# Mutating a minibinder against a putative pre-16S rRNA nuclease

The target was a putative pre-16S rRNA nuclease from Gammaproteobacteria.

Target sequence: MNSENISTPKILLGFDFGMKRIGVAVGQTITRTARPVATLQAKDGLPQWNELEKLIKRWRPDALVVGIPLNMDGTEQKISAQARQFAELLRERCKLPVHEMDERLTTRDARERLFTQGGFKALQDGQVDKVAAQLILQNWFAAKLDH

Starting minibinder: PNITEEEFFEQVMELILSVPRGQDALEDARGSMSEEEFAREYRRLKRDYRRGLRRLLRIHRELEAERAAQ

The predicted pose of the binder on its target:
């Protein structure tokens, strides 16, 4: 551990972007685990900023991660552009580094993974969004911290 | 170890958050302490963090070893 740099990213919030709901997870880089923490209501992809600010105040993340839902062939879709716009709004409003994570999971794929790992409890309303955000952080840790 | 993975996650988060929370407290008290006192307290925060981190990383290795021995 680099003892000099307390500003080294240690806590991140991850976001599963959606037009009506945005899933949020918190993760940490020391042992590279993440947990779901909230689902934000959104209107046309715009979160309630006061609720987002409460999460940032509570968790004090050093950086943010937004999943960019791509087609399975890696091409853009409409929601991809909206997710990138959300990431840019986060950069402007929160003044934190925001990483975009190339993500080709669908809600169906996220449900399948979560059911395999956590059974029916993982499929409850609101849980899928939050746990998708957890997967986004876990994928980010694997892609960026393990090489 | 007598700790669940969720309890471990909470302890890691508490350790990480202890630093910015401690820094906030020091900034709030800056007007009542010298620069030398501020620097000492800041070093104490870092030292306490490193000690806690070594403990949590040892626990982490124990949890990983238990998982691998299943």

Every structure and outcome here came from a model's prediction of the interface, not from measurement.

## Trial 1: F8W and F9H

Against the starting design, the first incumbent, the F8W/F9H variant was predicted to be the weaker binder. Both positions lie in the binder's first helix. Trp8 touched the target's Thr31, as Phe8 had. Phe9 had rested on target strand residues Val26, Thr33, Ala34 and Arg35, but His9 kept only Arg35. The smaller, more polar ring may have covered this patch poorly.

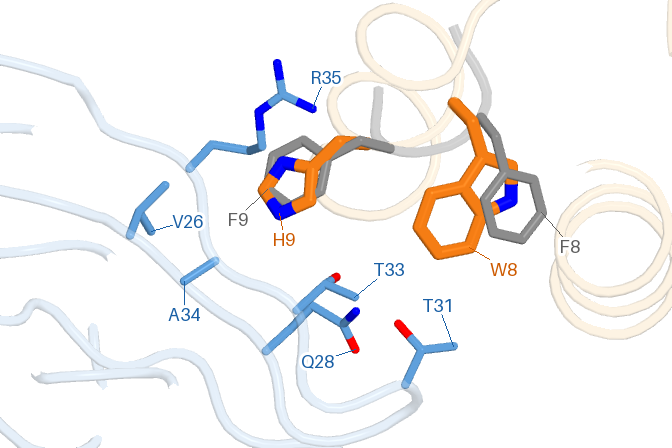
F9H and F8W near target Val26, Thr31, Thr33, Ala34 and Arg35, with old side chains gray, new ones orange and target residues blue. In every panel, a dashed line is a polar contact in that particular model; the text goes by what most predictions agree on, which may be fewer bonds.

## Trial 2: F8S and L53F

The F8S/L53F variant was modelled to bind far less strongly than the incumbent. Phe8 had touched the target's Thr31, and Leu53, in the second helix, its Ile30. The variant could not be placed reliably, so no new contacts explained the result. Crowding by the larger Phe53 was one possibility.

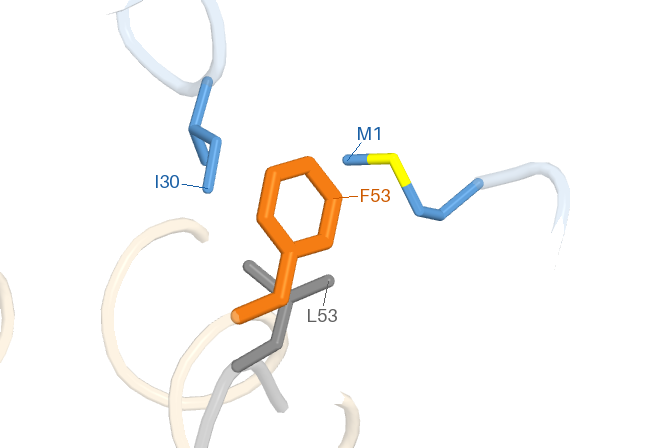
L53F near target Met1 and Ile30, with the variant laid onto the earlier design's pose.

## Trial 3: P20K and L53V

After P20K and L53V, predicted binding improved, and this variant became the incumbent. Like the proline before it, Lys20 in the first helix lay against the target's Arg60, but it added a salt bridge to the neighbouring Asp62. The shorter Val53 still reached target Ile30, now joined by the binder's Tyr49. The new charge pair was a plausible benefit, although the two mutations were not separated.

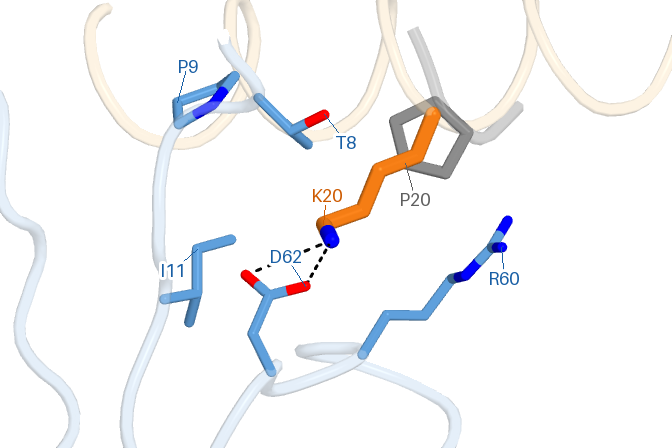
P20K with target Pro9, Ile11, Arg60 and Asp62.

## Trial 4: V12Q and H60R

Compared with the new incumbent, V12Q/H60R was probably a much weaker binder. Val12, in the first helix, had nestled against the target's Gln28 and Ile30. Gln12 hydrogen-bonded to Gln28 and Thr31 but left Ile30. In the second helix, Arg60 kept the histidine's contact with target Thr31, while binder Phe8 lost its own. Polar groups must shed water to pair up, so the new bonds may not have repaid the lost hydrophobic packing.

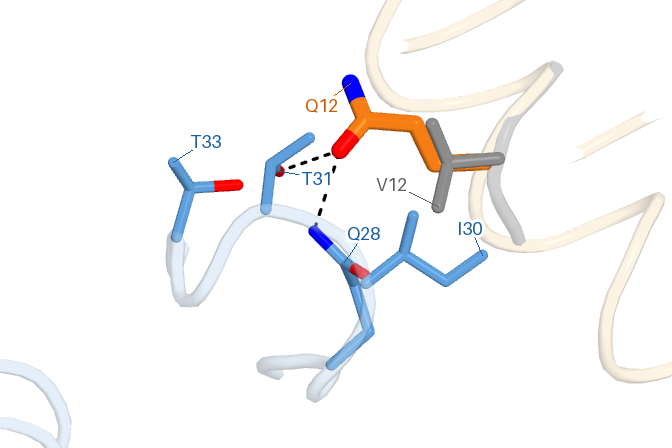
V12Q beside target Gln28, Ile30, Thr31 and Thr33.

## Trial 5: F9Q, R43W and K46W

With F9Q, R43W and K46W, the design was expected to bind far less strongly than the incumbent. Gln9 exchanged the phenylalanine's broad packing for a hydrogen bond to target Thr33. In the second helix, position 43 had no lasting contact before or after, and Trp46 met the target's Thr8 and Pro9 where Lys46 had met Ile6. The binder also shifted on the target, perhaps from losing the Phe9 ring or from accommodating Trp46.

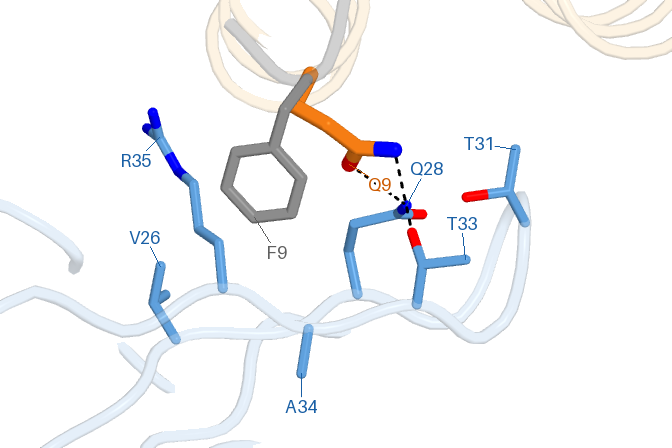
F9Q with target Val26, Thr33, Ala34 and Arg35.

## Trial 6: M13I, Q23R and Y42K

Computed binding deteriorated after M13I, Q23R and Y42K. In the first helix, Ile13 kept the methionine's target partners, Ile11, Gln28 and Trp59. Arg23 grazed target Thr8 instead of Ile6, and Lys42, in the second helix, lost the tyrosine's faint touch on Ile6. Binder Lys20 even gained a hydrogen bond to the backbone of target Arg60, so the contacts offered no clear explanation.

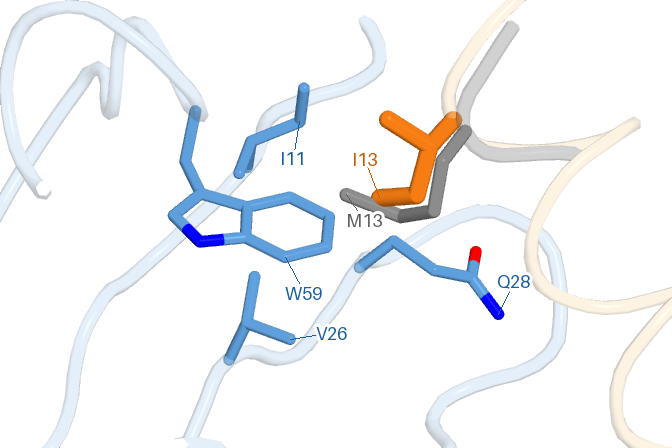
M13I among target Ile11, Val26, Gln28 and Trp59.

## Trial 7: Y49Q and A65R

The Y49Q/A65R variant was predicted to be a stronger binder than the incumbent, and replaced it. Both mutations were in the second helix. Tyr49 had touched the target's Pro9 and Ile30, whereas Gln49 kept only Pro9, and binder Lys46 gained a hydrogen bond to target Thr8. Position 65 stayed clear of the target. The slimmer glutamine may have let this loop settle against the helix, though Arg65 could have helped indirectly.

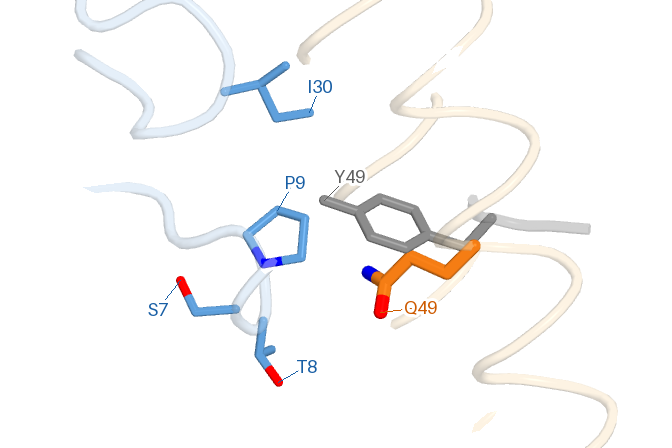
Y49Q next to target Ser7, Thr8, Pro9 and Ile30.

## Trial 8: F8L, L15F and D48E

The F8L/L15F/D48E variant was modelled to bind more strongly than the incumbent, and all three mutations were carried forward. In the first helix, Leu15 had only brushed the target's Ile30, but the larger Phe15 packed against it. Binder Leu56 also reached Ile30, and Ile16 regained target Gln28. Leu8 gave up the contact with target Thr31, while position 48 remained off the interface. Fuller burial of the hydrophobic Ile30 seemed the likeliest explanation.

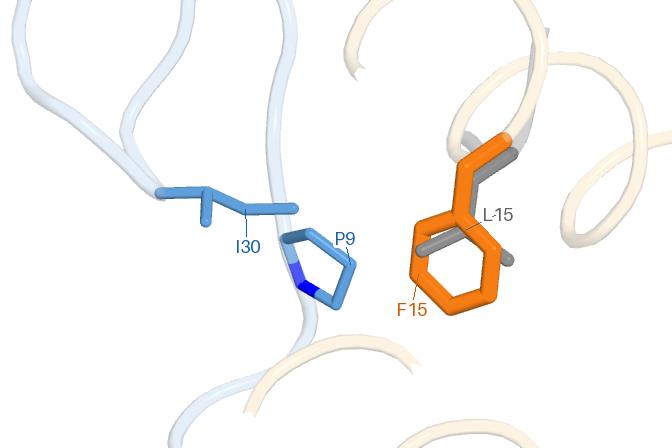
L15F beside target Pro9 and Ile30.

## Trial 9: E5W, E6Q and K20A

Predicted binding deteriorated sharply after E5W, E6Q and K20A, all in the first helix. Glu5 had merely skimmed the target's Arg35, but Glu6 had formed a salt bridge with it. Lys20 had paired with target Asp62 and hydrogen-bonded to the Arg60 backbone. No dependable pose emerged for the variant. Neutral glutamine and alanine cannot form salt bridges, so losing both charge pairs was a reasonable suspect.

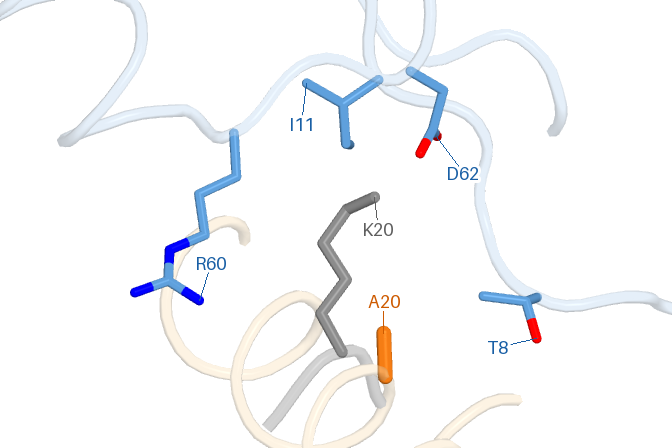
K20A with target Thr8, Ile11, Arg60 and Asp62.

## Trial 10: L17R, D24S and R30K

Next to the incumbent, L17R/D24S/R30K was probably the weaker binder. Among these first-helix positions, Leu17 had packed against the target's Ile11, while Arg17 only glanced off Arg58 and Trp59. Ser24 lost the aspartate's salt bridge to target Arg60, and position 30 made no stable contact either way. Removing a negative charge and adding a positive one probably suited this arginine-rich surface poorly.

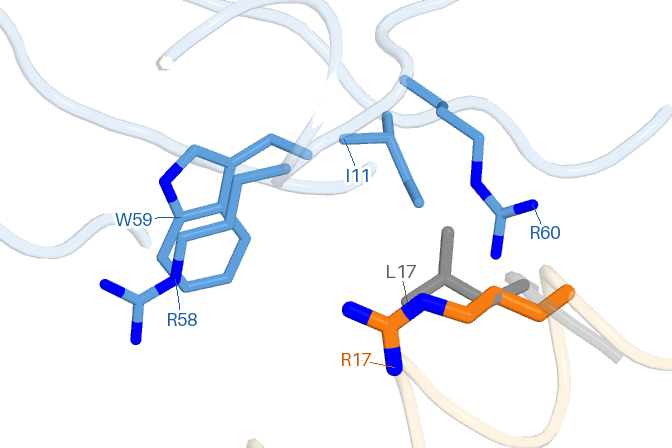
L17R near target Ile11, Arg58, Trp59 and Arg60.

## Trial 11: E6T and K20E

With E6T and K20E, modelled binding was far weaker than the incumbent's. The short, neutral Thr6 lost the salt bridge to target Arg35 and hardly reached it. Glu20 formed a salt bridge with the target's Arg60, but gave up the lysine's bonds to Asp62 and the Arg60 backbone. The new charge pair apparently could not replace the old ones, and Glu20 may also have been repelled by Asp62.

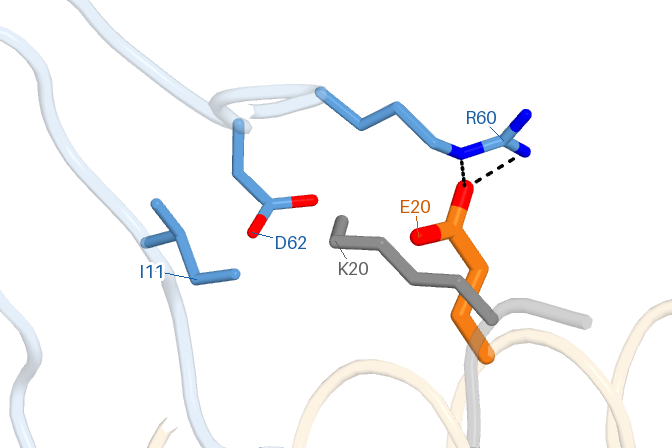
K20E with target Ile11, Arg60 and Asp62.

## Trial 12: F15L and L17W

After F15L and L17W, computed binding deteriorated. Back at leucine, position 15 again made only marginal contact with target Ile30. Trp17 kept the target's Ile11, added Trp59 and Arg60, and hydrogen-bonded to the Trp59 backbone. However, binder Asp24 lost its salt bridge to Arg60, and Lys20 stopped packing there. The bulky indole may have gained contacts at its neighbours' expense.

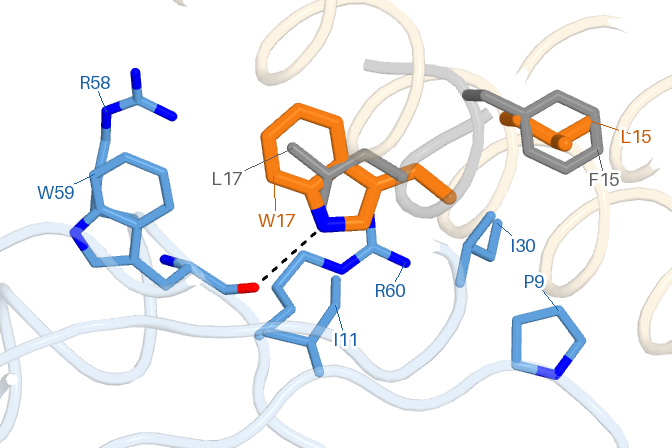
L17W and F15L with target Ile11, Ile30, Trp59 and Arg60.

## Trial 13: Q23L, V53L and L56N

The Q23L/V53L/L56N variant was predicted to be a much weaker binder than the incumbent. Position 23 did not engage the target in either form. In the second helix, Val53 had touched the target's Pro9 and Ile30, whereas Leu53 touched Ile6 and Ile30. The polar Asn56 nearly lost the leucine's contact with Ile30. Thinner hydrophobic cover there may have contributed, as may the loss of binder Lys20's hydrogen bond to the target backbone.

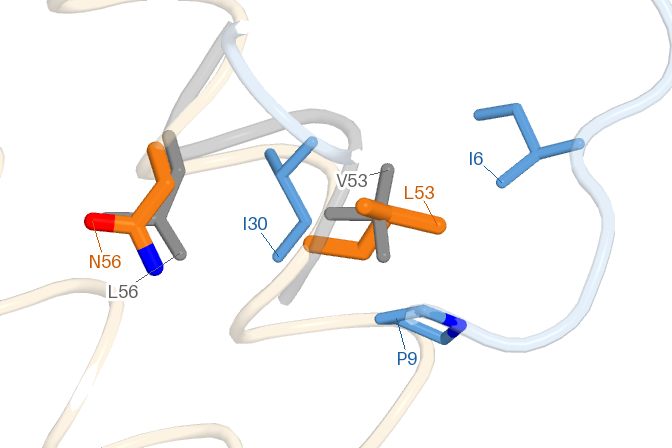
V53L and L56N near target Ile6, Pro9 and Ile30.

## Trial 14: I16P and Q49N

With I16P and Q49N, the design was expected to bind far less strongly than the incumbent. Ile16 had spanned the target's Pro9, Ile11, Gln28 and Ile30. Pro16 kept all but Gln28, yet proline lacks a backbone NH and may have distorted the first helix. Asn49, one carbon shorter than glutamine, no longer reached target Pro9, and binder Lys46 lost its hydrogen bond to Thr8.

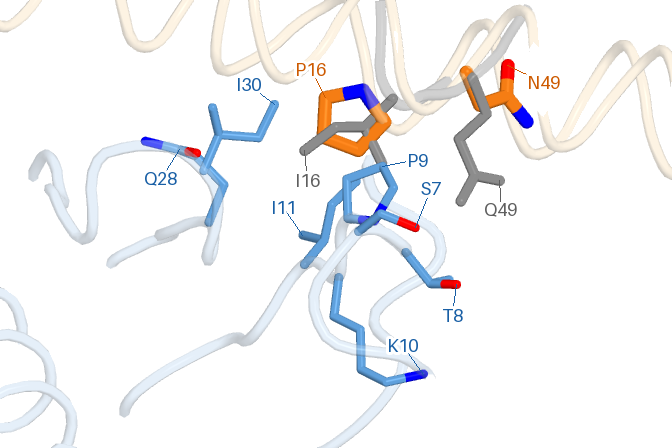
I16P and Q49N with target Thr8, Pro9, Ile11, Gln28 and Ile30.

## Trial 15: F9M, V12F and L17F

Predicted binding fell steeply after F9M, V12F and L17F. These mutations replaced the ring on the target's strands, the valine against its Gln28 and Ile30, and the leucine against its Ile11. The variant's placement was too uncertain to read contacts from. All three new side chains were hydrophobic, which suggested that size and shape mattered too.

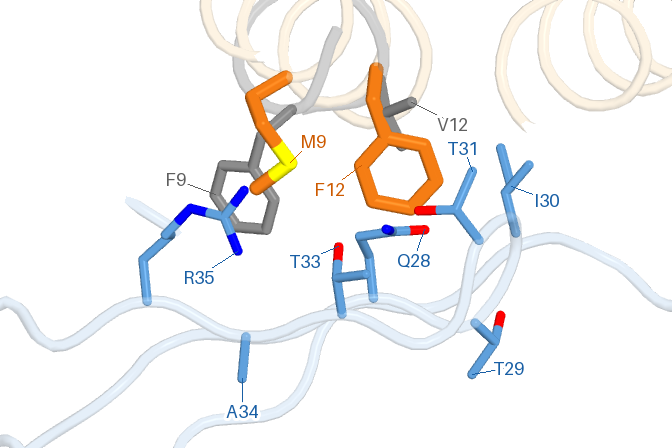
F9M and V12F near target Gln28, Ile30, Thr33 and Arg35, with the variant laid onto the earlier design's pose.

## Trial 16: F9L, D24S and Q49Y

Relative to the incumbent, F9L/D24S/Q49Y was probably a far weaker binder. Leu9, like histidine earlier, retained only Arg35 of the phenylalanine's target partners. Ser24 again lost the salt bridge to target Arg60, while Tyr49 kept the glutamine's contact with Pro9. Binder Leu17 also came away from target Ile11. Leucine seemed too small to stand in for Phe9, though the cost could have been shared.

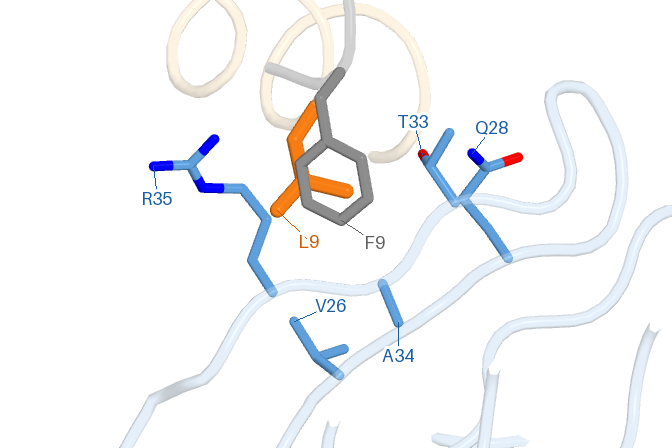
F9L with target Val26, Thr33, Ala34 and Arg35.

## Trial 17: K46S and R50V

The K46S/R50V variant was modelled to bind much less strongly than the incumbent. In the second helix, the short Ser46 lost the lysine's hydrogen bond to target Thr8, while position 50 had no persistent contact before or after. Binder Val53 left the target's Ile30, although Leu8 and Phe9 gained contacts with Thr31 and Gln28, respectively. Lys46 may have helped hold the second helix against the target.

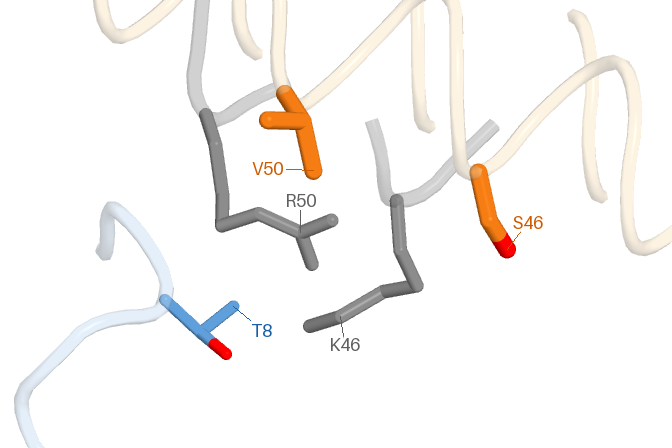
K46S and R50V with target Thr8.

## The final design

The best design came from trial 8 and carried F8L, L15F, P20K, D48E, Y49Q, L53V and A65R. It was predicted to bind far better than the starting design, with a confidently modelled interface.

Final sequence: PNITEEELFEQVMEFILSVKRGQDALEDARGSMSEEEFAREYRRLKREQRRGVRRLLRIHRELERERAAQ

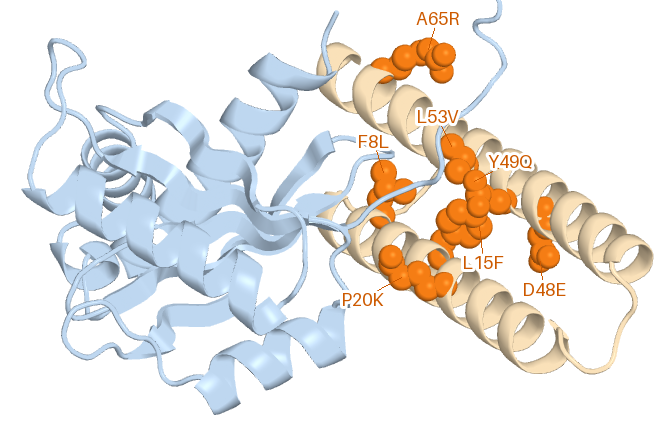
The final complex, with the target pale blue, the binder pale orange and side chains that differ from the start as orange spheres.

## What this target wants from a binder

Mutations always came in groups, so preferences at single positions remain inferences.

The predictions favored a fitted hydrophobic face on the binder's first helix. Phe9 covered the target's Val26, Thr33, Ala34 and Arg35, and every variant replacing it fared worse. Met13, Ile16 and Leu17 gathered around target Ile11. The target's Ile30 was enclosed from both helices by Val12, Phe15, Ile16, Val53, Leu56 and Leu57, with a ring favored at 15 and compact side chains at 12 and 53.

Around that core, the predictions favored complementary charges: binder Glu6 for target Arg35, Lys20 for Asp62 and Asp24 for Arg60. On the second helix, they favored Lys46 hydrogen-bonding to target Thr8 and Gln49 resting on Pro9, with His60 retained against Thr31.

They disfavored variants that removed those salt bridges, put polar side chains at 9, 12, 17 or 56, added aromatic bulk at 12, 17 or 53, or placed proline at 16. New hydrogen bonds did not rescue predicted binding when established packing or charge pairs were lost.